Engineer: The target is the single-stranded DNA-binding protein from Stenotrophomonas.

Target sequence: MKIQILSDKVLTKSIPARGERAAMQFNEQVAAILDNDGGFPKPFKISLEAGEHPYRPGMYTFDPASFVTDEYERLKIGRGIKLIAIDEKVPPPVKAS

Starting minibinder: GEEEAEIRYVVERFLDRYDDNPEARRAVRRIKRLMRRGVRDPNIFRRARRALQREVRRRGDESQDAQDALNAIDFYIDFIANQ

Folding the sequences together gives this model.
């Protein structure tokens, strides 16, 4: 299974501070699952930890550390998806001129 | 409308971070279900929040994820109470 990152843009969502309750925020990055059958990429969001750099554009696969088991021994995503870069050649850019 | 949907999305993201055991998970899932069904009664949410807090305290859980989940519910309660 291949995952594509097209942009290192970080999306930030927040809850404002109120009284003694501190402001809270989380960061996200858009990724897409690529279909072997040539279908449209299926977008999804990856949670980034505070201070974590976004993934650079490129090709990835799921890090097995993304997955944990629940109390029924079913596989689920843990705290968030993690990616491992794969060695895939990027097509040359279309030449200007 | 769109503001409420955005608030639900954000609150759910914080709740999703806290999913450690059957009792906590049950409390979180109830809150998410109430939000998705459009329940507006703050007291229903306060009861669900108390159930989650009791589980957090029973476990002695001092994690940031537990605190964030409780704070997110409080934010949502404040939002619907001021509608």
């Amino acid at each position: 299974m291949k995952i594509q990152i097209l942009s290192d843009k970080v999306l930030t969502k927040s809850i404002p501070a109120r009284g003694e309750r501190a402001a809270m925020q989380f960061n996200e990055q858009v990724a897409a699952i690529l279909d072997n059958d040539g279908g449209f990429p299926k977008p999804f969001k990856i949670s980034l930890e505070a201070g974590e750099h976004p993934y650079r554009p490129g090709m990835y696969t799921f890090d097995p550390a993304s997955f944990v088991t629940d109390e029924y021994e079913r596989l689920k995503i843990g705290r968030g998806i993690k990616l491992i870069a794969i060695d895939e050649k990027v097509p040359p850019p279309v030449k200007a001129s | 409308g769109e503001e409420e949907a955005e608030i639900r999305y954000v609150v759910e993201r914080f709740l999703d971070r806290y999913d450690d055991n059957p009792e906590a998970r049950r409390a979180v899932r109830r809150i998410k279900r109430l939000m998705r069904r459009g329940v507006r009664d703050p007291n229903i949410f306060r009861r669900a929040r108390r159930a989650l807090q009791r589980e957090v305290r029973r476990r002695g859980d001092e994690s940031q994820d537990a605190q964030d989940a409780l704070n997110a519910i409080d934010f949502y309660i404040d939002f619907i109470a001021n509608q």

Analyst: Every structure and binding outcome here is predicted, with nothing measured.

Engineer: What does Phe14Tyr + Arg25His do to the binder?

Analyst: It comes out level with the start in the prediction, so the start remains the parent. On helix 1, Tyr14 still rests against target Met24, Gln25 and Phe26, trading contact with Ile15 for a hydrogen bond to the Gln25 backbone. On helix 2, His25 gives up arginine's salt bridge to target Glu71. Gains and losses may cancel.

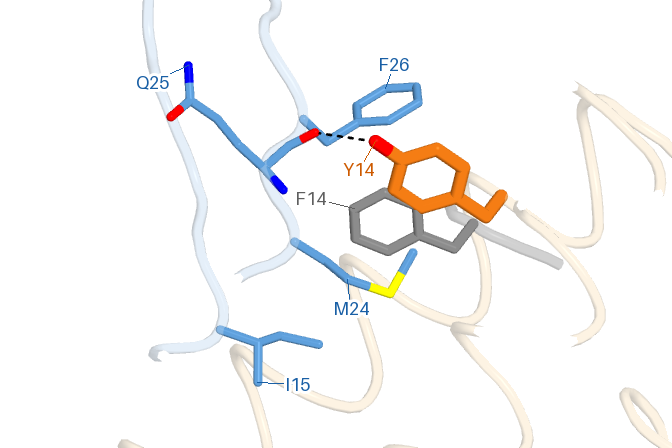
Phe14Tyr beside target Ile15, Met24, Gln25 and Phe26, with the old side chain gray, the new one orange and target residues blue. Dashes in these pictures mark polar contacts in a single prediction; a bond that most other predictions lack is treated as absent in the text.

Engineer: And Val10Ile + Arg13Gln, both on helix 1?

Analyst: This mutant comes out ahead in the prediction and becomes the parent. Ile10 keeps valine's contacts with target Ile15 and Phe26 and also reaches Lys13, while Gln13 stays against Phe26. Fuller packing could help, as could shedding positive charge near a basic surface, but their effects can't be separated.

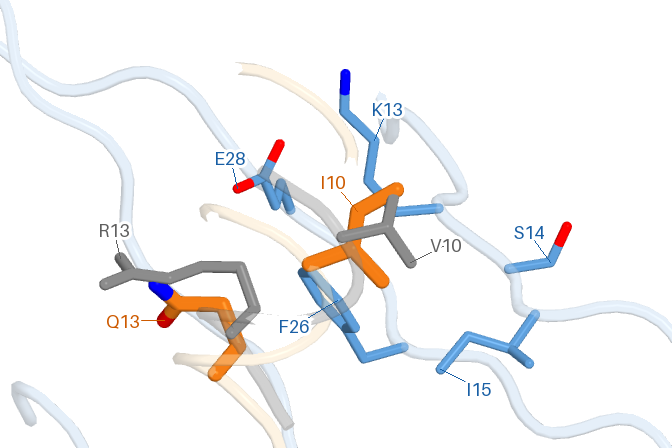
Val10Ile + Arg13Gln with target Lys13, Ile15 and Phe26.

Engineer: What about Tyr9Phe + Arg25Thr + Asn71Asp + Asp78Gly?

Analyst: It falls far behind in the prediction, with no reliable placement on the target. Phe9 lacks the hydroxyl for hydrogen bonding to target Glu28. Thr25 cannot form the salt bridge to target Glu71, nor Gly78 those from helix 4 to Arg18 and Arg21. Losing these polar links together is a plausible cause.

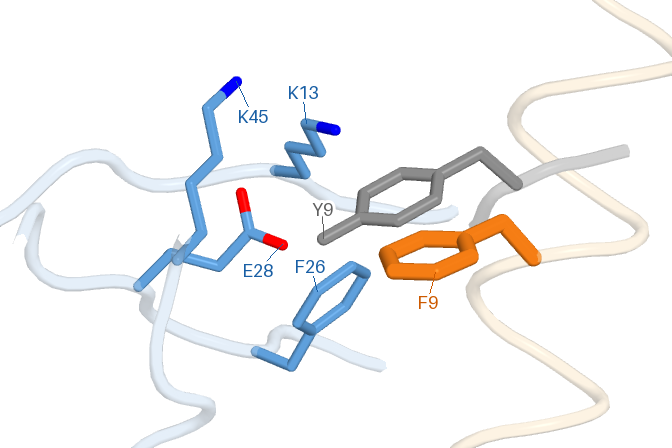
Tyr9Phe near target Phe26 and Glu28.

Engineer: How does Phe14Ile + Arg29Lys + Asp65Ser + Ala72Asp fare?

Analyst: Far behind the parent, and the prediction yields no trustworthy complex. The mutant removes the ring lying across target Ile15, Met24 and Phe26, alters the partners of target Glu71 and Arg79, and puts a charge at binder position 72, beside nonpolar target side chains. Any of these could hurt.

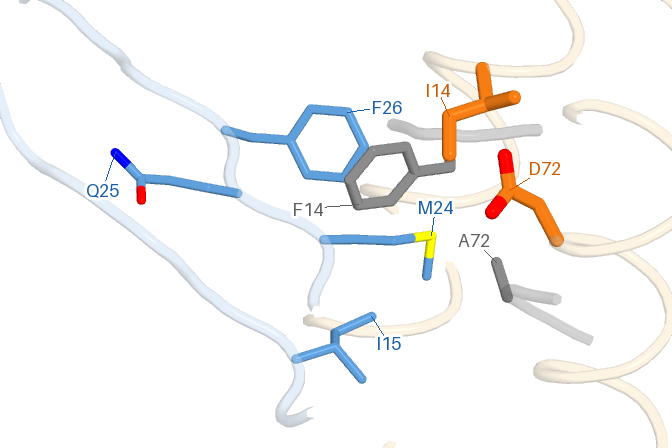
Phe14Ile + Ala72Asp with target Ile15, Met24 and Phe26.

Engineer: Next is Ile10Val + Phe14Tyr + Arg25Lys.

Analyst: The prediction puts it far behind, without a dependable pose. Valine shortens the side chain that reaches target Lys13. Yet binder Val10 and Tyr14 occur together in the first mutant, which holds level, and Lys25 stays positive, so the contacts don't explain a drop this large.

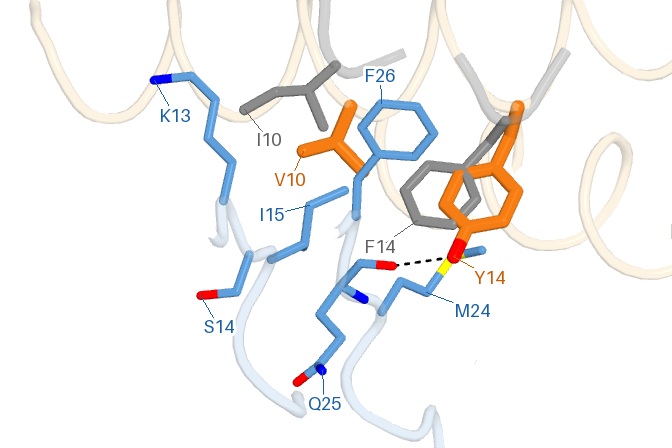
Ile10Val + Phe14Tyr with target Lys13, Ile15, Met24 and Phe26.

Engineer: What happens with Ile10Phe + Phe75Trp?

Analyst: It comes out far behind in the prediction, and its docking is uncertain. In the parent, binder Ile10 and Phe75 both touch target Ile15, from helices 1 and 4. Enlarging both may crowd that spot.

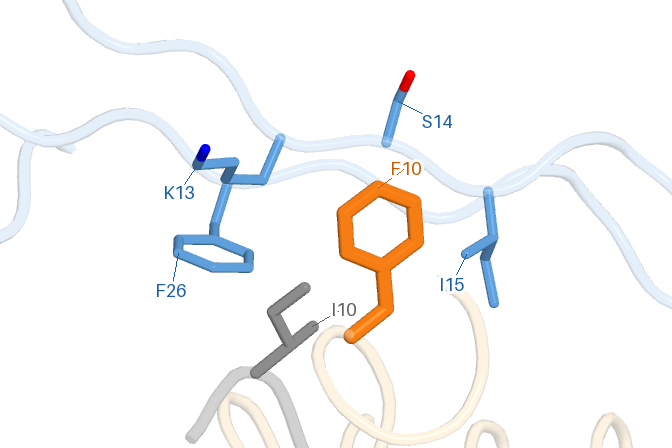
Ile10Phe near target Lys13, Ile15 and Phe26.

Engineer: And Ile7Leu + Asp19Thr + Val28Ile?

Analyst: That comes out ahead in the prediction and is the new parent. Leu7 brings a previously unengaged helix 1 position against target Ile15. In the loop, Thr19 exchanges a salt bridge to target Lys76 for contact with Gly78, while Ile28 on helix 2 makes no lasting target contact. Added nonpolar packing may outweigh the lost charge pair.

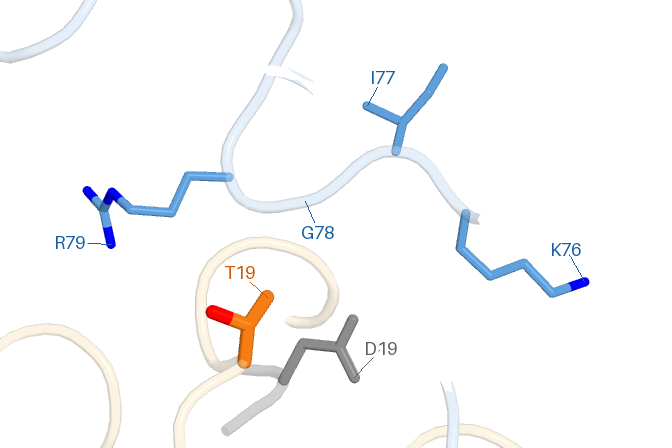
Asp19Thr near target Lys76 and Gly78.

Engineer: How about Arg25Tyr + Asp68Met + Phe75Trp?

Analyst: This one lands behind in the prediction. Tyr25 still touches target Asp70 but loses the salt bridge to Glu71, and Met68 on helix 4 meets target Met24 as aspartate does. Trp75 keeps target Ile15 and hydrogen bonds to the Pro16 backbone, but leaves Arg21 and Met24. The new bond apparently doesn't cover the losses.

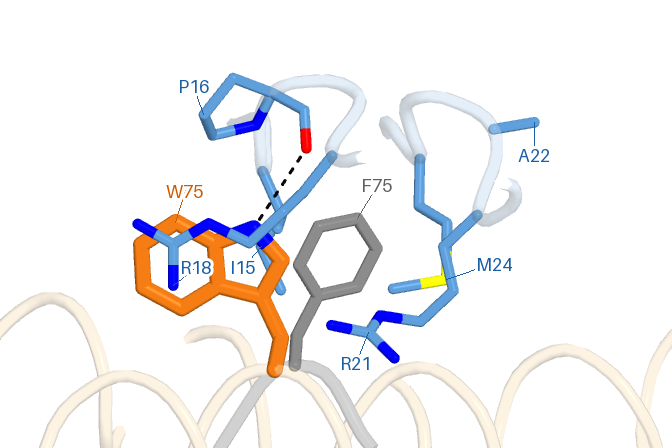
Phe75Trp with target Ile15, Pro16, Arg21 and Met24.

Engineer: What of Thr19Asp + Asn21Ser + Asp68Asn + Phe75Ala?

Analyst: It draws level in the prediction, and the parent stays. Asp19 restores the salt bridge to target Lys76, Ser21 in the loop stays off the interface, and Asn68 still meets target Met24. Ala75 retains only target Ile15, which suggests a ring is dispensable there.

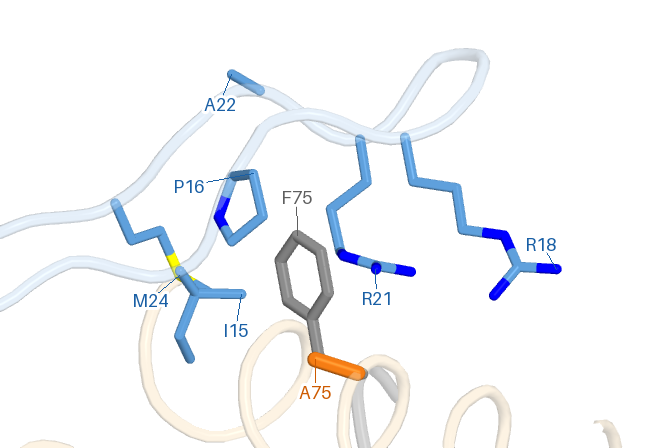
Phe75Ala with target Ile15, Arg21 and Met24.

Engineer: And Arg25Tyr + Asp68Glu?

Analyst: Level with the parent in the prediction, so it isn't kept. Tyr25 replaces the salt bridge with packing against target Asp70, Glu71 and Lys76, and Glu68 stays on target Met24. Tyr25 is evidently tolerable, which hints that the earlier Tyr25 mutant suffers from Met68 or Trp75.

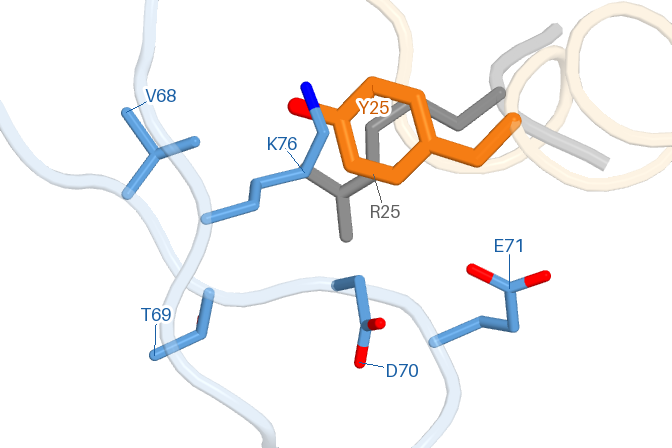
Arg25Tyr beside target Asp70, Glu71 and Lys76.

Engineer: What does Leu7Pro + Tyr9Trp + Arg25Lys give?

Analyst: A mutant far behind in the prediction, with no convincing binding mode. Proline lacks the backbone NH that a helix needs, so it may distort helix 1 where Leu7 meets target Ile15. Trp9 also discards the hydroxyl suited to target Glu28.

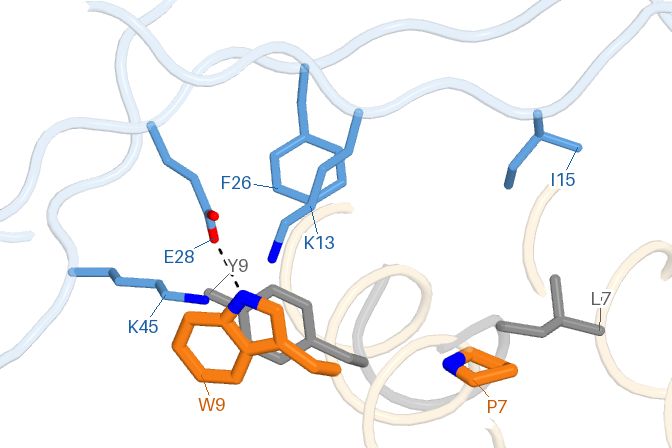
Tyr9Trp + Leu7Pro near target Ile15, Phe26 and Glu28.

Engineer: How does Phe14Trp + Phe75Leu compare?

Analyst: It trails far behind in the prediction. Trp14 gains target Ile15 but loses Gln25, and Leu75 lets go of target Met24. Binder Glu6 loses its salt bridge to target Lys13 and sits near the like-charged Glu28, which no longer hydrogen bonds to binder Tyr9. The larger ring may displace helix 1.

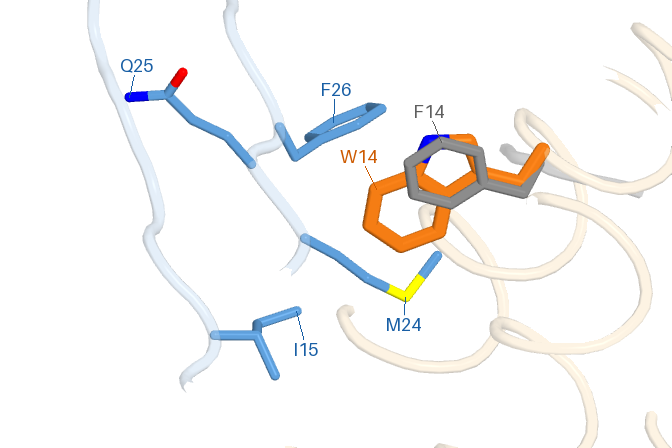
Phe14Trp with target Ile15, Met24, Gln25 and Phe26.

Engineer: Next, Glu6Lys + Ile10Leu + Asp65Glu + Phe79Arg.

Analyst: The prediction leaves it far behind and cannot place it with confidence. Lys6 turns the attraction to target Lys13 into likely repulsion, and Arg79 on helix 4 adds positive charge near target Arg18. These may matter more than the subtler replacements at binder positions 10 and 65.

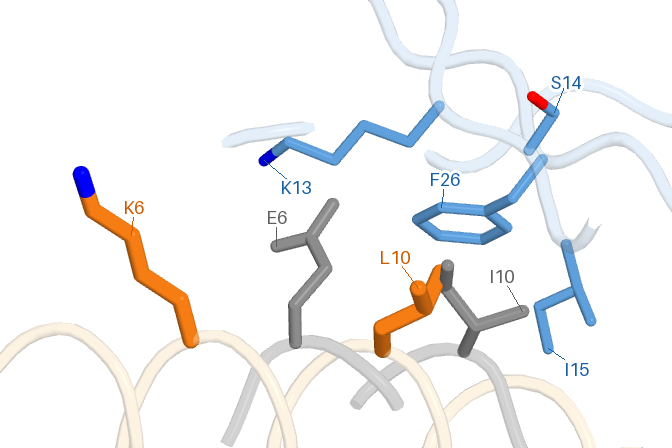
Ile10Leu + Glu6Lys with target Lys13, Ile15 and Phe26.

Engineer: What about Glu12Arg + Ala72Met + Phe75Ala + Asn82Asp?

Analyst: This mutant comes out ahead in the prediction and takes over as parent. Met72 reaches target Ile15 as well as Met24, perhaps filling room freed by Ala75, which touches only target Arg21. Asp82 turns a glancing contact with target Arg18 into a salt bridge, and Arg12 on helix 1 has no steady partner. The gain belongs to the set, and comes despite binder Glu6 and Lys32 lying near like charges.

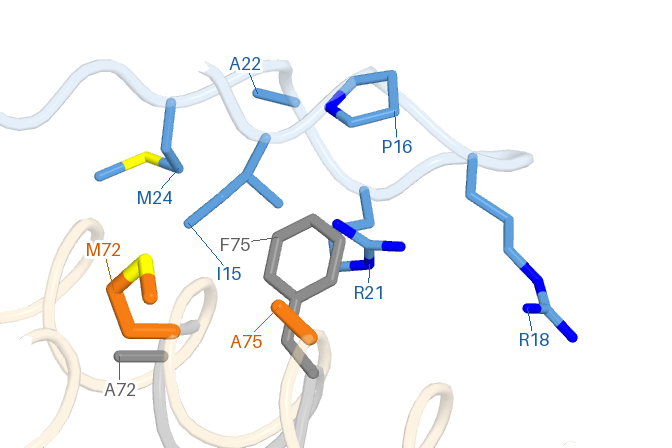
Phe75Ala + Ala72Met with target Ile15, Arg21 and Met24.

Engineer: And Ile10Val + Ala75Pro + Asp82Asn?

Analyst: It drops far behind in the prediction. Val10 holds target Phe26 but loses Lys13, and Asn82 forfeits the salt bridge to target Arg18. Pro75 adds contact with target Ile15 but may strain helix 4.

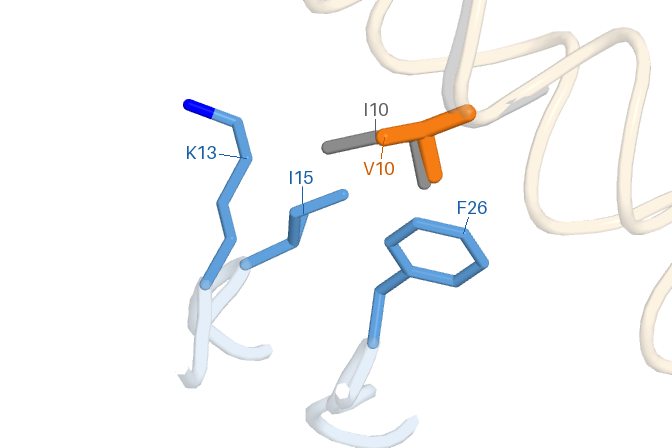
Ile10Val near target Lys13, Ile15 and Phe26.

Engineer: How does Ile10Lys + Gln13Val + Phe14Val + Asp65Glu do?

Analyst: It comes out far behind in the prediction. Lys10 gains a salt bridge to target Glu28, and Glu65 preserves the one to Arg79. However, Val13 leaves target Phe26 and Val14 leaves Met24, so charge pairing seems a poor substitute for covering this hydrophobic patch.

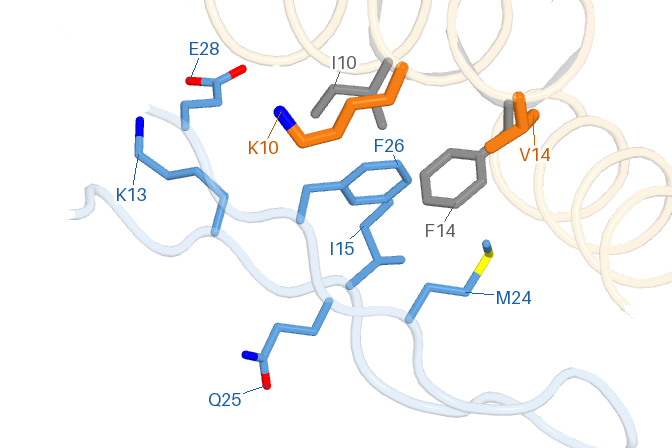
Ile10Lys + Phe14Val with target Met24, Phe26 and Glu28.

Engineer: What about Arg17Glu + Arg29Lys + Asp65Glu + Ala75Ile?

Analyst: Far behind in the prediction, with no credible pose. In the parent, Arg17 on helix 1 lies against target Arg79 and makes a backbone hydrogen bond with it, while binder Arg29 pairs with target Glu71. Glutamate might seem a natural partner for target Arg79, but nothing here shows a benefit, and the cause is unresolved.

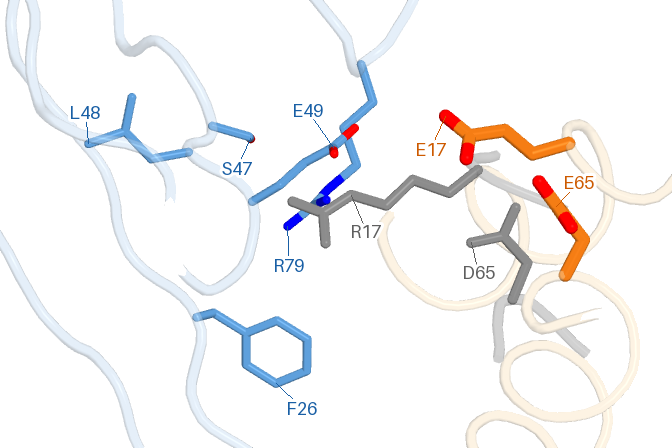
Arg17Glu + Asp65Glu near target Glu49 and Arg79.

Engineer: And Ile10Tyr + Asp16His + Met72Leu + Asp78Tyr?

Analyst: The prediction places it far behind, with its position on the target unsettled. Tyr78 removes the charge that pairs with target Arg18 and Arg21, Tyr10 may be too bulky beside target Phe26, and Leu72 may fit Ile15 and Met24 less well than flexible methionine. Binder Asp16 only grazes the target in the parent.

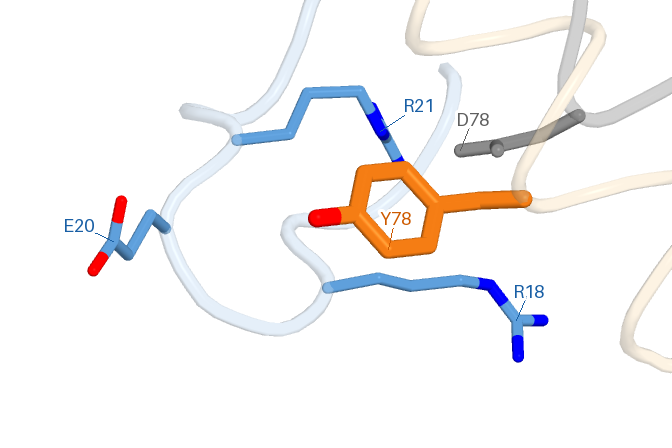
Asp78Tyr near target Arg18 and Arg21.

Engineer: What does Arg17Asn + Arg29His do?

Analyst: It comes out far behind in the prediction. Asn17 keeps both the packing and the backbone hydrogen bond with target Arg79, whereas His29 loses the salt bridge and merely brushes target Glu71. That points toward binder position 29, though neither replacement appears alone.

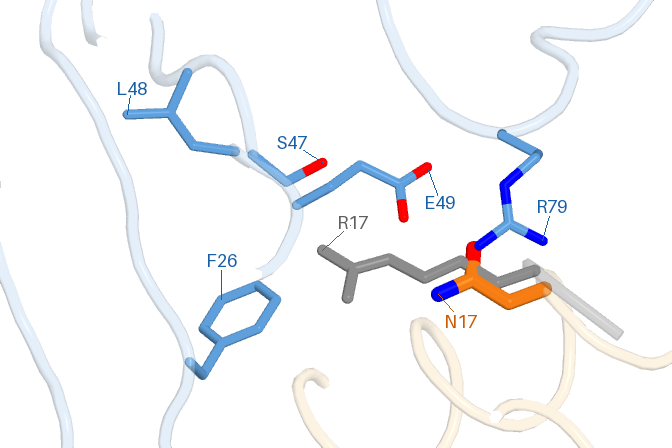
Arg17Asn near target Ser47, Glu49 and Arg79.

Engineer: Which design is best overall?

Analyst: The one carrying Val10Ile + Arg13Gln, then Ile7Leu + Asp19Thr + Val28Ile, then Glu12Arg + Ala72Met + Phe75Ala + Asn82Asp. It comes out far ahead of the start in the prediction, with a confidently modelled interface.

Final sequence: GEEEAELRYIVRQFLDRYTDNPEARRAIRRIKRLMRRGVRDPNIFRRARRALQREVRRRGDESQDAQDALNMIDAYIDFIADQ

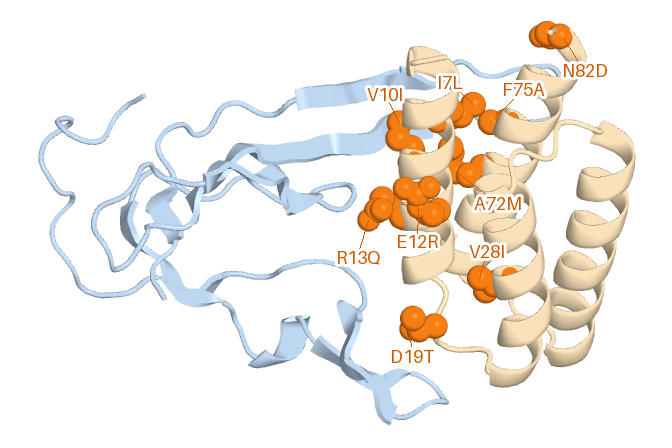
The final complex, with the target pale blue, the binder pale orange and side chains that differ from the start as orange spheres.

Engineer: So what does this target want from a binder?

Analyst: The predictions favor close, mostly nonpolar cover over target Ile15, Met24 and Phe26, supplied by binder Tyr9, Ile10, Gln13, Phe14 and Met72, with room for a small residue at 75. Around that patch they favor complementary charges: binder Asp78 and Asp82 facing the target's Arg18 and Arg21 loop, Asp65 facing target Arg79, and Arg29 facing target Glu71. Binder Arg17 also rests on target Arg79, while positions 19, 25 and 68 tolerate some variation.

Since replacements always come in groups, the cautions are inferences. The predictions disfavor prolines in the contacting helices, departures from isoleucine at binder position 10, valine, isoleucine or tryptophan at 14, tryptophan at 75, new positive charges facing the target's basic residues, and losing Arg29 or the acidic side chains at 65, 78 and 82.